Side-chain replacements in a minibinder for a DUF5071 protein

The target was a DUF5071 domain-containing protein from Pseudomonadota.

Target sequence: MISDLRQLIPSDKHDVRSAEALATLGYPTIEPVLPQLLEWVQDGNWPVAQALSPLLASVGADLAPHARTVLNGADDTWKYFLIQAVVTKSPALALVLMPELKRLASHATPGETAEGIDKMADELIMSMVGRSNS

Starting binder: SENEETLEDVLEKLPEFLDALKGEGLDPKIVYHSARRHIRKIEEALARGDGENREILREVLDKERDVVREFRERYLQ

A model of the two together, with the target as the first chain:
Amino acid sequence: MISDLRQLIPSDKHDVRSAEALATLGYPTIEPVLPQLLEWVQDGNWPVAQALSPLLASVGADLAPHARTVLNGADDTWKYFLIQAVVTKSPALALVLMPELKRLASHATPGETAEGIDKMADELIMSMVGRSNS
Amino acid sequence: SENEETLEDVLEKLPEFLDALKGEGLDPKIVYHSARRHIRKIEEALARGDGENREILREVLDKERDVVREFRERYLQ
């Protein structure tokens, strides 16, 4: 199974067919390759990133350990695309990542601020607080 | 360099970025942040001293920096 799943990890930024095959299998079947799929979200302009984002959002809160690794890492554009394409579309994931979102909103590094991640995180937090208070 | 994908992305991205600035392509913010990623990767490759494609990388870097600056002035003020 893992070797079969590894064959479906996209081979390049245009390999949307593999991404669609993984989407058909769905979560939890794709669990062993989630870290590799998150690497394909590093650039939101890639066709595979666009194809994989809904699948990754559908994982929900279980994506949090992998997403947290990205958000605590050093690749700020990867953080931007992960939040923009996946976290904003997964309320359960966003709730679990609230500590990370609060850090980004209030204590962003210069690189994170340069990518506008602090504003994006703040907007997401505000949307979740408004939803909770409704 | 090690990231042939990045060089290819940068060469393809200039027309898309210009189209996005005119409102004809993908979300301009996606293209903007993608371009910033590519600038960083090119800067890292040049800093490593890789000889491969150095002149092309410098030319693309200069053009992409100009395009990103124009985007910031037009869309992120």
């Amino acid at each position: 199974m893992i070797s079969d799943l590894r064959q479906l990890i996209p081979s390049d930024k245009h390999d949307v067919r593999s991404a669609e095959a993984l989407a058909t299998l769905g979560y939890p079947t794709i669990e062993p390759v989630l870290p590799q799929l998150l690497e394909w979200v590093q650039d939101g302009n890639w066709p595979v990133a666009q194809a994989l984002s809904p699948l990754l959002a559908s994982v929900g809160a279980d994506l949090a350990p992998h997403a947290r690794t990205v958000l605590n890492g050093a690749d700020d554009t990867w953080k931007y695309f992960l939040i923009q394409a996946v976290v904003t579309k997964s309320p359960a994931l966003a709730l679990v990542l609230m500590p990370e979102l609060k850090r980004l909103a209030s204590h962003a590094t210069p690189g994170e601020t340069a990518e506008g991640i602090d504003k994006m995180a703040d907007e997401l937090i505000m949307s979740m607080v408004g939803r909770s208070n409704s | 360099s090690e990231n042939e994908e990045t060089l290819e992305d940068v060469l393809e991205k200039l027309p898309e970025f210009l189209d996005a600035l005119k409102g004809e392509g993908l979300d301009p913010k996606i293209v903007y942040h993608s371009a910033r990623r590519h600038i960083r990767k090119i800067e890292e490759a040049l800093a490593r001293g890789d000889g491969e494609n150095r002149e092309i990388l410098r030319e693309v870097l200069d053009k992409e920096r100009d395009v990103v600056r124009e985007f910031r002035e037009r869309y992120l003020q």

Every structure and binding outcome here was computed, and none was measured.

Round 1 looked at Ser34→Thr in the binder's second helix, where the serine hydrogen-bonded to target Asp43. The predicted call was a large reduction in binding, and the model could not place the variant reliably. Threonine keeps the hydroxyl but adds a methyl group, so the site may have been too tight for it, or the branching may have suited the helix poorly.

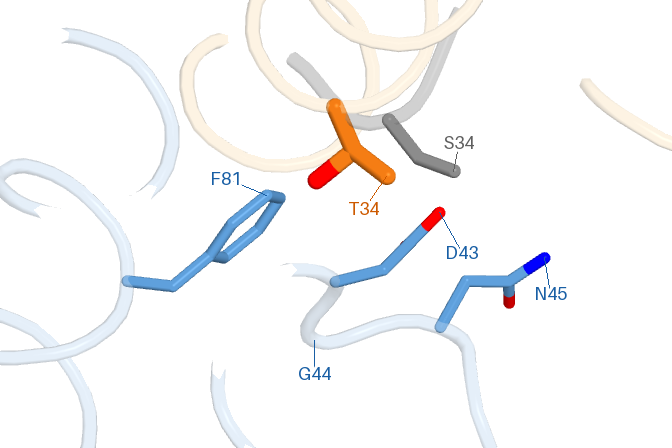
Ser34→Thr near target Asp43, Gly44, Asn45 and Phe81, with the variant overlaid on the earlier pose (old side chain gray, new one orange, target residues blue). Dashes in these pictures mark polar contacts in a single prediction; only those that persist from model to model count as bonds in the text.

Round 2 combined Glu2→Val, Lys13→Glu and Arg37→Tyr. The binder's Glu2 had no stable partner and its Lys13 only grazed target Asn45, while Arg37 lay against target Asp43, Trp46 and Thr77 and formed a salt bridge with Asp43. This form was predicted to grip the target far less tightly. No dependable pose emerged, and this round alone could not separate the replacements.

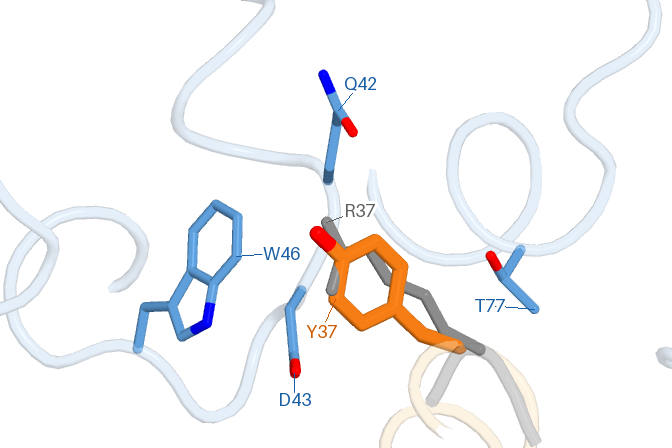
Arg37→Tyr with target Gln42, Asp43, Trp46 and Thr77.

Round 3 took Arg37→Tyr by itself, at the position paired with target Asp43. Modeling suggested that the binder lost much of its affinity, and its placement was again uncertain. Tyrosine is neutral and much less flexible than arginine, so both charge and fit could have mattered. This replacement was enough to account for round 2.

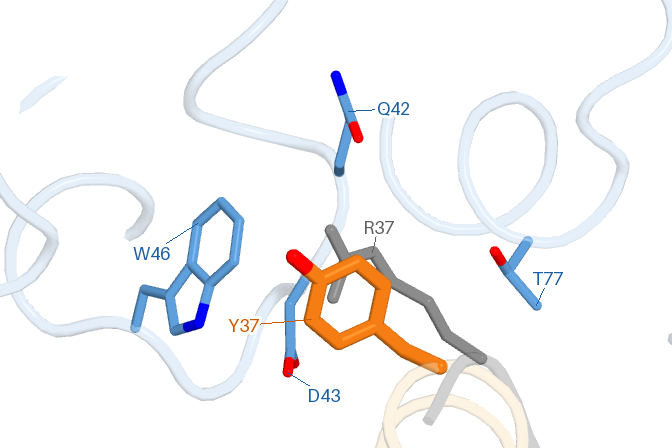
Arg37→Tyr beside target Gln42, Asp43, Trp46 and Thr77.

Round 4 made only Lys13→Glu, in the binder's first helix, where the lysine had brushed target Asn45. The complex was predicted to form more readily. The glutamate made a salt bridge with the target's own Lys13 and a hydrogen bond to Asn45. It sat near the like charge of target Asp43, although binder Asp9 no longer did. Putting an acid opposite the target's lysine probably outweighed that repulsion. This variant became the parent sequence, the best so far and the base for further replacements.

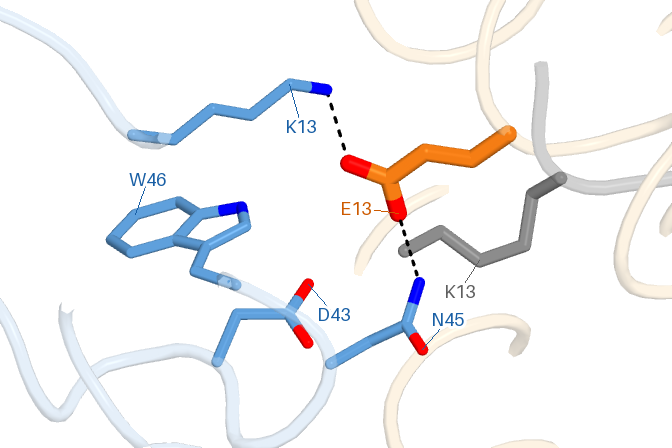
Binder Lys13→Glu with target Lys13, Asp43, Asn45 and Trp46.

Round 5 looked at Arg37→Tyr in the new parent sequence, whose arginine still paired with target Asp43. The predicted call was much weaker binding. The tyrosine rested against target Asp43, Trp46 and Thr77, but the salt bridge was gone and binder Ile30 lost contact with target Gly44. Covering the same surface apparently did not make up for losing the arginine's polar tip.

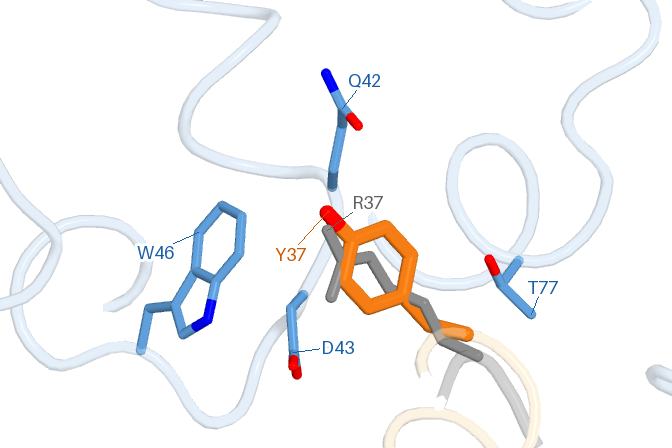
Arg37→Tyr among target Gln42, Asp43, Trp46 and Thr77.

Round 6 joined Glu2→Val, Leu26→Ile and Arg37→Tyr. Glu2 had no lasting contact, Leu26 skimmed target Asn45, and Arg37 held target Asp43, Trp46 and Thr77. This form was expected to grip far less tightly. Val2 settled against target Trp40 and Trp46, but Ile26 found no stable partner and Tyr37 retained neither the salt bridge nor the Thr77 contact. Given its showing alone, the tyrosine was the likeliest cause.

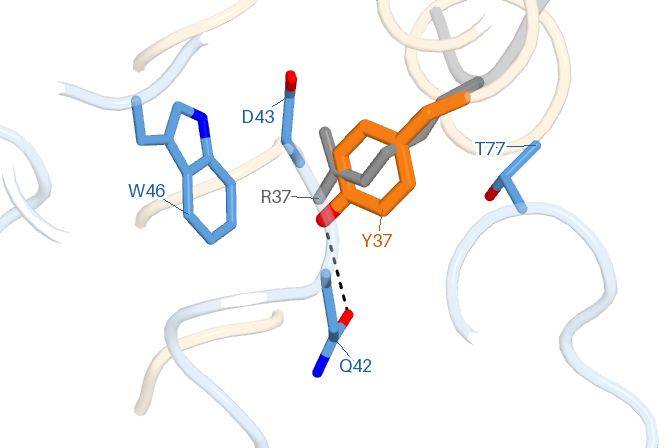
Arg37→Tyr shown against target Gln42, Asp43, Trp46 and Thr77.

Round 7 brought together Glu2→Val, His38→Asn and Glu64→Met. Of the old residues, only His38 reached the target, lightly touching Asp43. Modeling suggested that the binder gained affinity. Val2, near the N-terminus, nestled against target Glu39, Trp40 and Trp46, while Asn38 stayed marginal and Met64 made no regular contact. Binder Ile30 picked up target Gln84 and Ser34 picked up Asn45, although binder Glu12 and Glu13 gave up some polar contacts.

A nonpolar valine should suit two tryptophans and a nearby acid better than glutamate does, but no variant isolated it, so the credit belonged to the set. All three replacements entered the parent sequence. In this model, Arg37 hydrogen-bonded to target Gln42 and still lay against Asp43, though without the salt bridge.

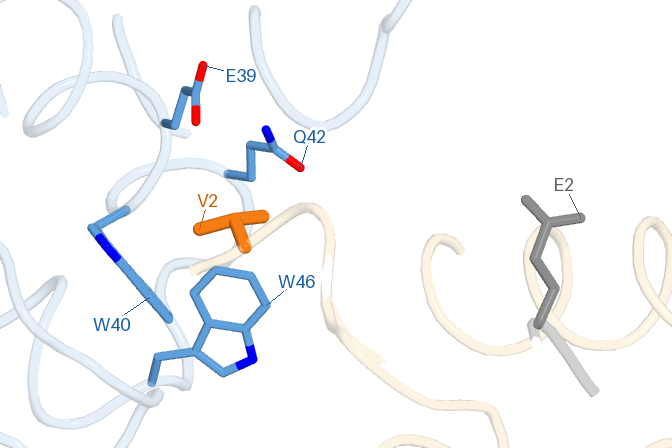
Glu2→Val near target Glu39, Trp40, Gln42 and Trp46, with the old binder overlaid on the new pose.

Round 8 tested Arg37→Tyr with Gly51→Asp and Arg54→Pro. Arg37 engaged target Gln42, Asp43, Trp46 and Thr77, while the other two had no consistent target contact. The complex was predicted to form far less readily, and no trustworthy arrangement was found. Besides the tyrosine, removing a loop glycine and putting proline in the third helix could have disturbed the binder's fold.

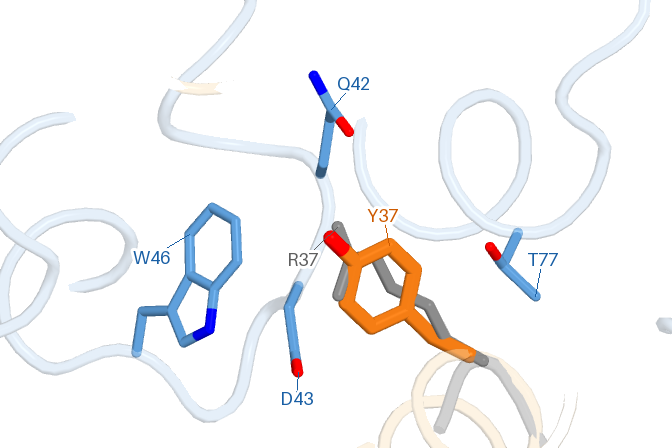
Arg37→Tyr and target residues Gln42, Asp43, Trp46 and Thr77.

Round 9 looked at Arg37→Tyr alone, now with the arginine hydrogen-bonded to target Gln42. The predicted call was reduced binding. Tyr37 kept the packing on target Asp43, Trp46 and Thr77 but not that hydrogen bond, and the contacts newly made by binder Ile30 and Ser34 in round 7 disappeared. Arginine's value therefore seemed to include reach and hydrogen bonding as well as charge.

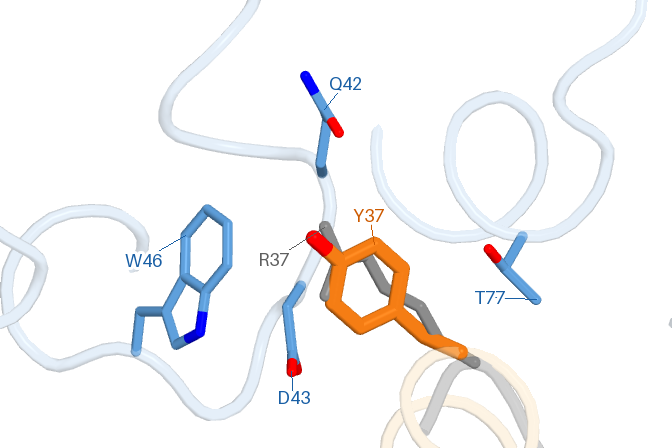
Arg37→Tyr next to target Gln42, Asp43, Trp46 and Thr77.

Round 10 made Leu26→Ile in a binder loop, where the leucine now rested on target Asn45 and Gln50. The isoleucine form was predicted to grip less tightly. It only skimmed those residues, and binder Ser34 lost its packing on Asn45. The two side chains are the same size, so the loss probably came from shape, with isoleucine branching closer to the backbone.

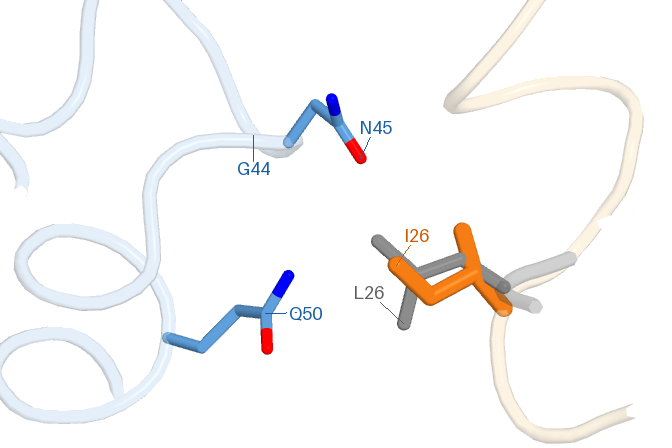
Leu26→Ile with target Gly44, Asn45 and Gln50.

Round 11 combined Thr6→Ser, Arg37→Tyr and Val60→Ile. Thr6 and Val60 had no stable target partners, whereas Arg37 sat among target Gln42, Asp43, Trp46 and Thr77. Modeling suggested a large loss of affinity. Tyr37 touched the same residues without hydrogen-bonding to Gln42, and Ser6 and Ile60 stayed out of the interface. The tyrosine probably contributed, though the contacts did not clearly explain why the drop exceeded that of round 9.

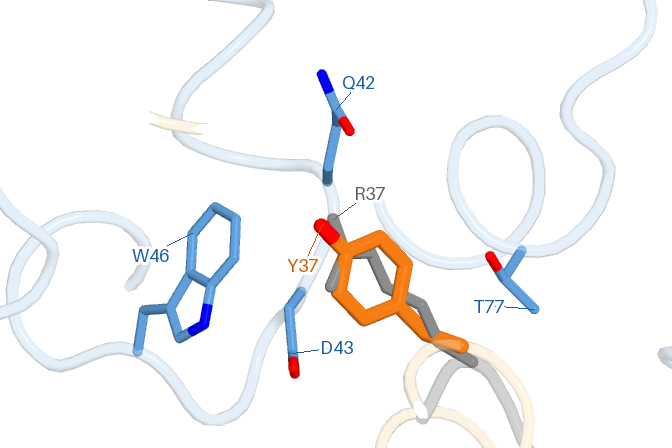
Arg37→Tyr alongside target Gln42, Asp43, Trp46 and Thr77.

Round 12 tried Thr6→Ser and Arg37→Tyr with Phe71→Leu. Of these positions, only Arg37 had held the target, including through its bond to Gln42. The complex was expected to form less readily. That bond was again missing, and neither Ser6 nor Leu71 engaged the target. New hydrogen bonds from binder Glu16 to target Asn45 and from binder Asn38 to target Asp43 apparently failed to compensate.

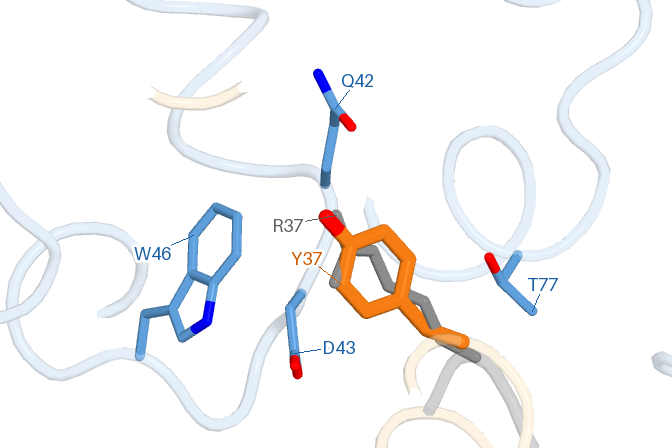
Arg37→Tyr viewed with target Gln42, Asp43, Trp46 and Thr77.

Round 13 looked at Lys29→Val in the second helix, where the lysine made glancing contact with target Tyr80. The predicted call was sharply reduced binding. Valine touched Tyr80 just as lightly, so the local contacts did not explain the result. Farther away, binder Val2 lost target Glu39 and Trp46. Lost positive charge or valine's poorer helix propensity might have played a part.

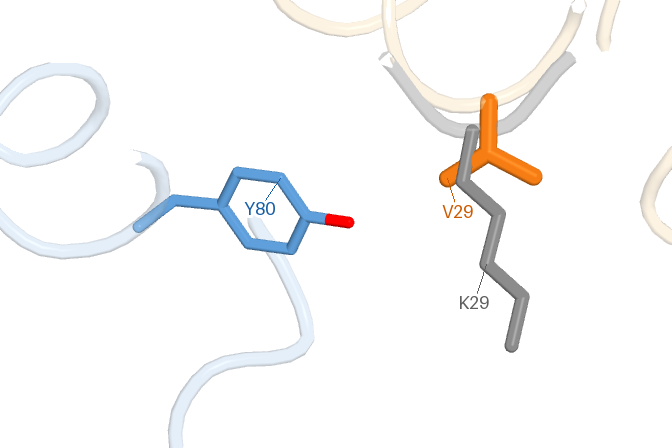
Lys29→Val near target Tyr80.

Round 14 made Leu26→Phe, replacing the side chain that lay on target Asn45 and Gln50. This form was predicted to grip less tightly. The ring found no lasting contact, binder Ile30 lost target Gln84, and Val2 lost target Glu39 and Trp46. Together with the isoleucine result, this suggested that leucine's particular shape mattered more than hydrophobic bulk.

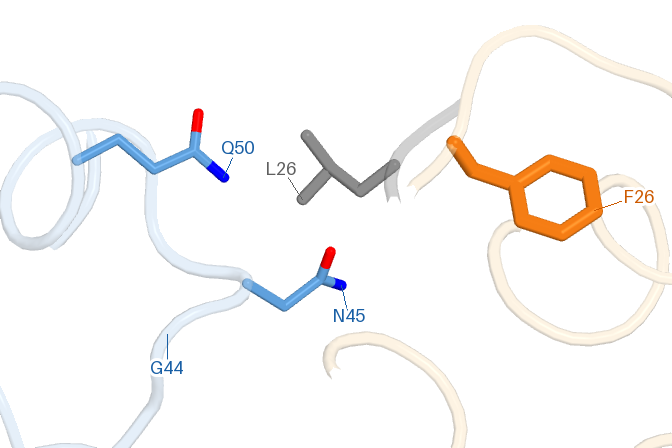
Leu26→Phe with target Gly44, Asn45 and Gln50.

Round 15 made Glu16→Asp in the first helix, where the glutamate just reached target Asn45. Modeling suggested that the binder lost affinity. Aspartate made a similarly faint contact, but binder Val2 slipped off target Glu39 and Trp46, and Ser34 off Asn45. The charge was unchanged, so the shorter side chain or aspartate's weaker preference for helices may have been responsible.

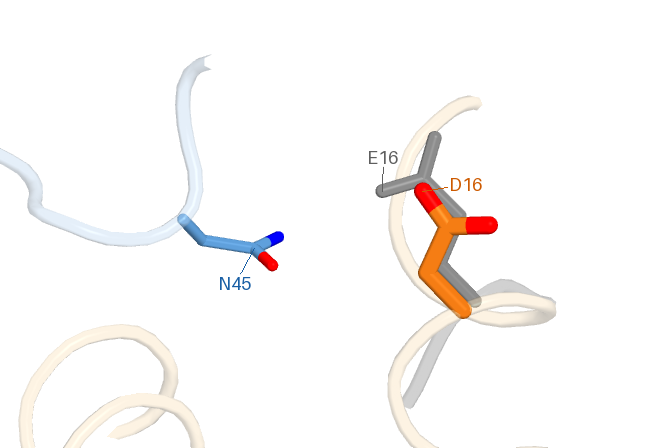
Glu16→Asp near target Asn45.

Round 16 tested Ile30→Leu in the second helix, where the isoleucine fitted against target Gly44, Phe81 and Gln84. The complex was predicted to form much less readily. Leucine kept Gly44 and Phe81 but missed Gln84, and binder Val2 again lost target Glu39 and Trp46. Moving the branch point probably changed how the helix sat on the target, making this another site sensitive to shape.

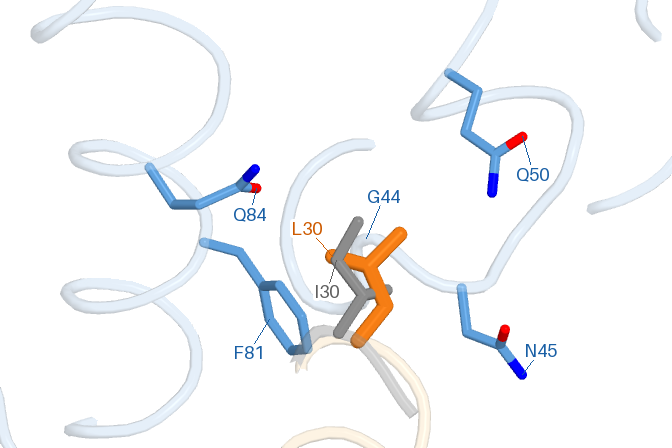
Ile30→Leu with target Gly44, Asn45, Gln50, Phe81 and Gln84.

Round 17 looked at Asp9→Ile, Leu26→Tyr and Arg37→Lys. Asp9 had grazed target Lys13, Leu26 had covered target Asn45 and Gln50, and Arg37 had engaged target Gln42, Asp43, Trp46 and Thr77. The predicted call was a steep fall in binding. Ile9 and Tyr26 had no stable partners. Lys37 formed a salt bridge with Asp43 and touched Thr77, but missed Gln42 and Trp46. Lysine may be a poor substitute for arginine's broad, flat tip, although the other replacements could also explain the loss.

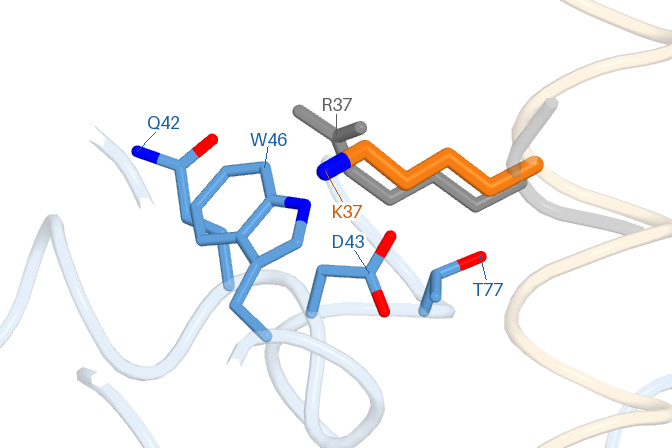
Arg37→Lys with target Gln42, Asp43, Trp46 and Thr77.

Round 18 made Glu13→Asp, where the binder's glutamate packed against target Lys13 and formed a salt bridge with it. The aspartate form was predicted to grip about as tightly. It lost the packing but kept the salt bridge, still near target Asp43, suggesting that charge mattered more than length here. The parent sequence kept its glutamate.

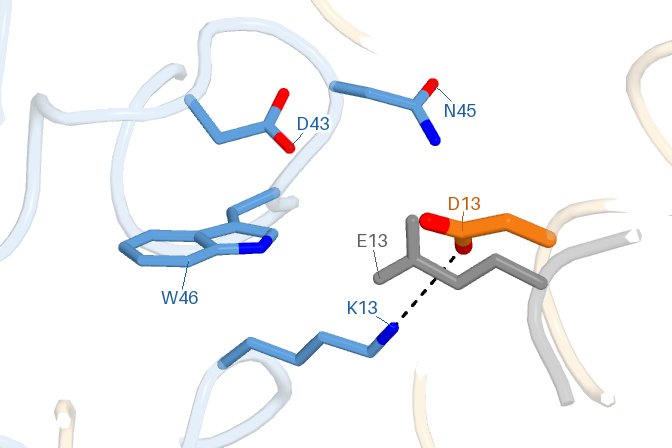
Binder Glu13→Asp with target Lys13, Asp43, Asn45 and Trp46.

The best design overall was the round 7 sequence, carrying Glu2→Val, Lys13→Glu, His38→Asn and Glu64→Met. It was predicted to bind far better than the starting binder, with a confidently modeled interface.

Final binder: SVNEETLEDVLEELPEFLDALKGEGLDPKIVYHSARRNIRKIEEALARGDGENREILREVLDKMRDVVREFRERYLQ

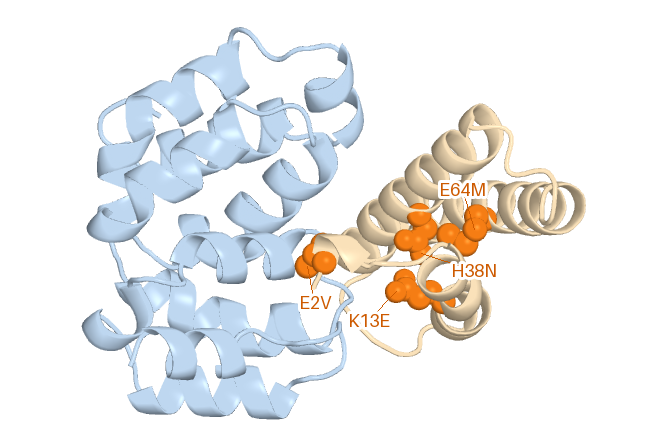
The whole final complex, with the target pale blue, the binder pale orange and side chains that differ from the start as orange spheres.

For this target, the predictions favored a binder whose second helix lay across the Asp43 to Trp46 loop and the nearby Thr77, Tyr80 and Phe81. On the binder, that meant arginine at 37 reaching target Gln42, Asp43, Trp46 and Thr77, a small serine at 34 bonding to Asp43, and isoleucine at 30 against Gly44, Phe81 and Gln84. Binder His33 lay on target Tyr80, Phe81 and Glu115, while Arg36 and Arg40 paired with target Glu115 and Asp75, respectively, though none of these was varied.

Around that helix, the predictions favored an acid of either length at binder position 13, facing target Lys13, and leucine at 26 against target Asn45 and Gln50. A nonpolar residue at 2 beside target Trp40 and Trp46 looked useful, but was supported only as part of a set. They argued against tyrosine at 37, aromatic rings at 26, valine at 29 and aspartate at 16. They also discouraged the seemingly conservative Ser34→Thr, Leu26→Ile and Ile30→Leu, where similar chemistry came with a different shape.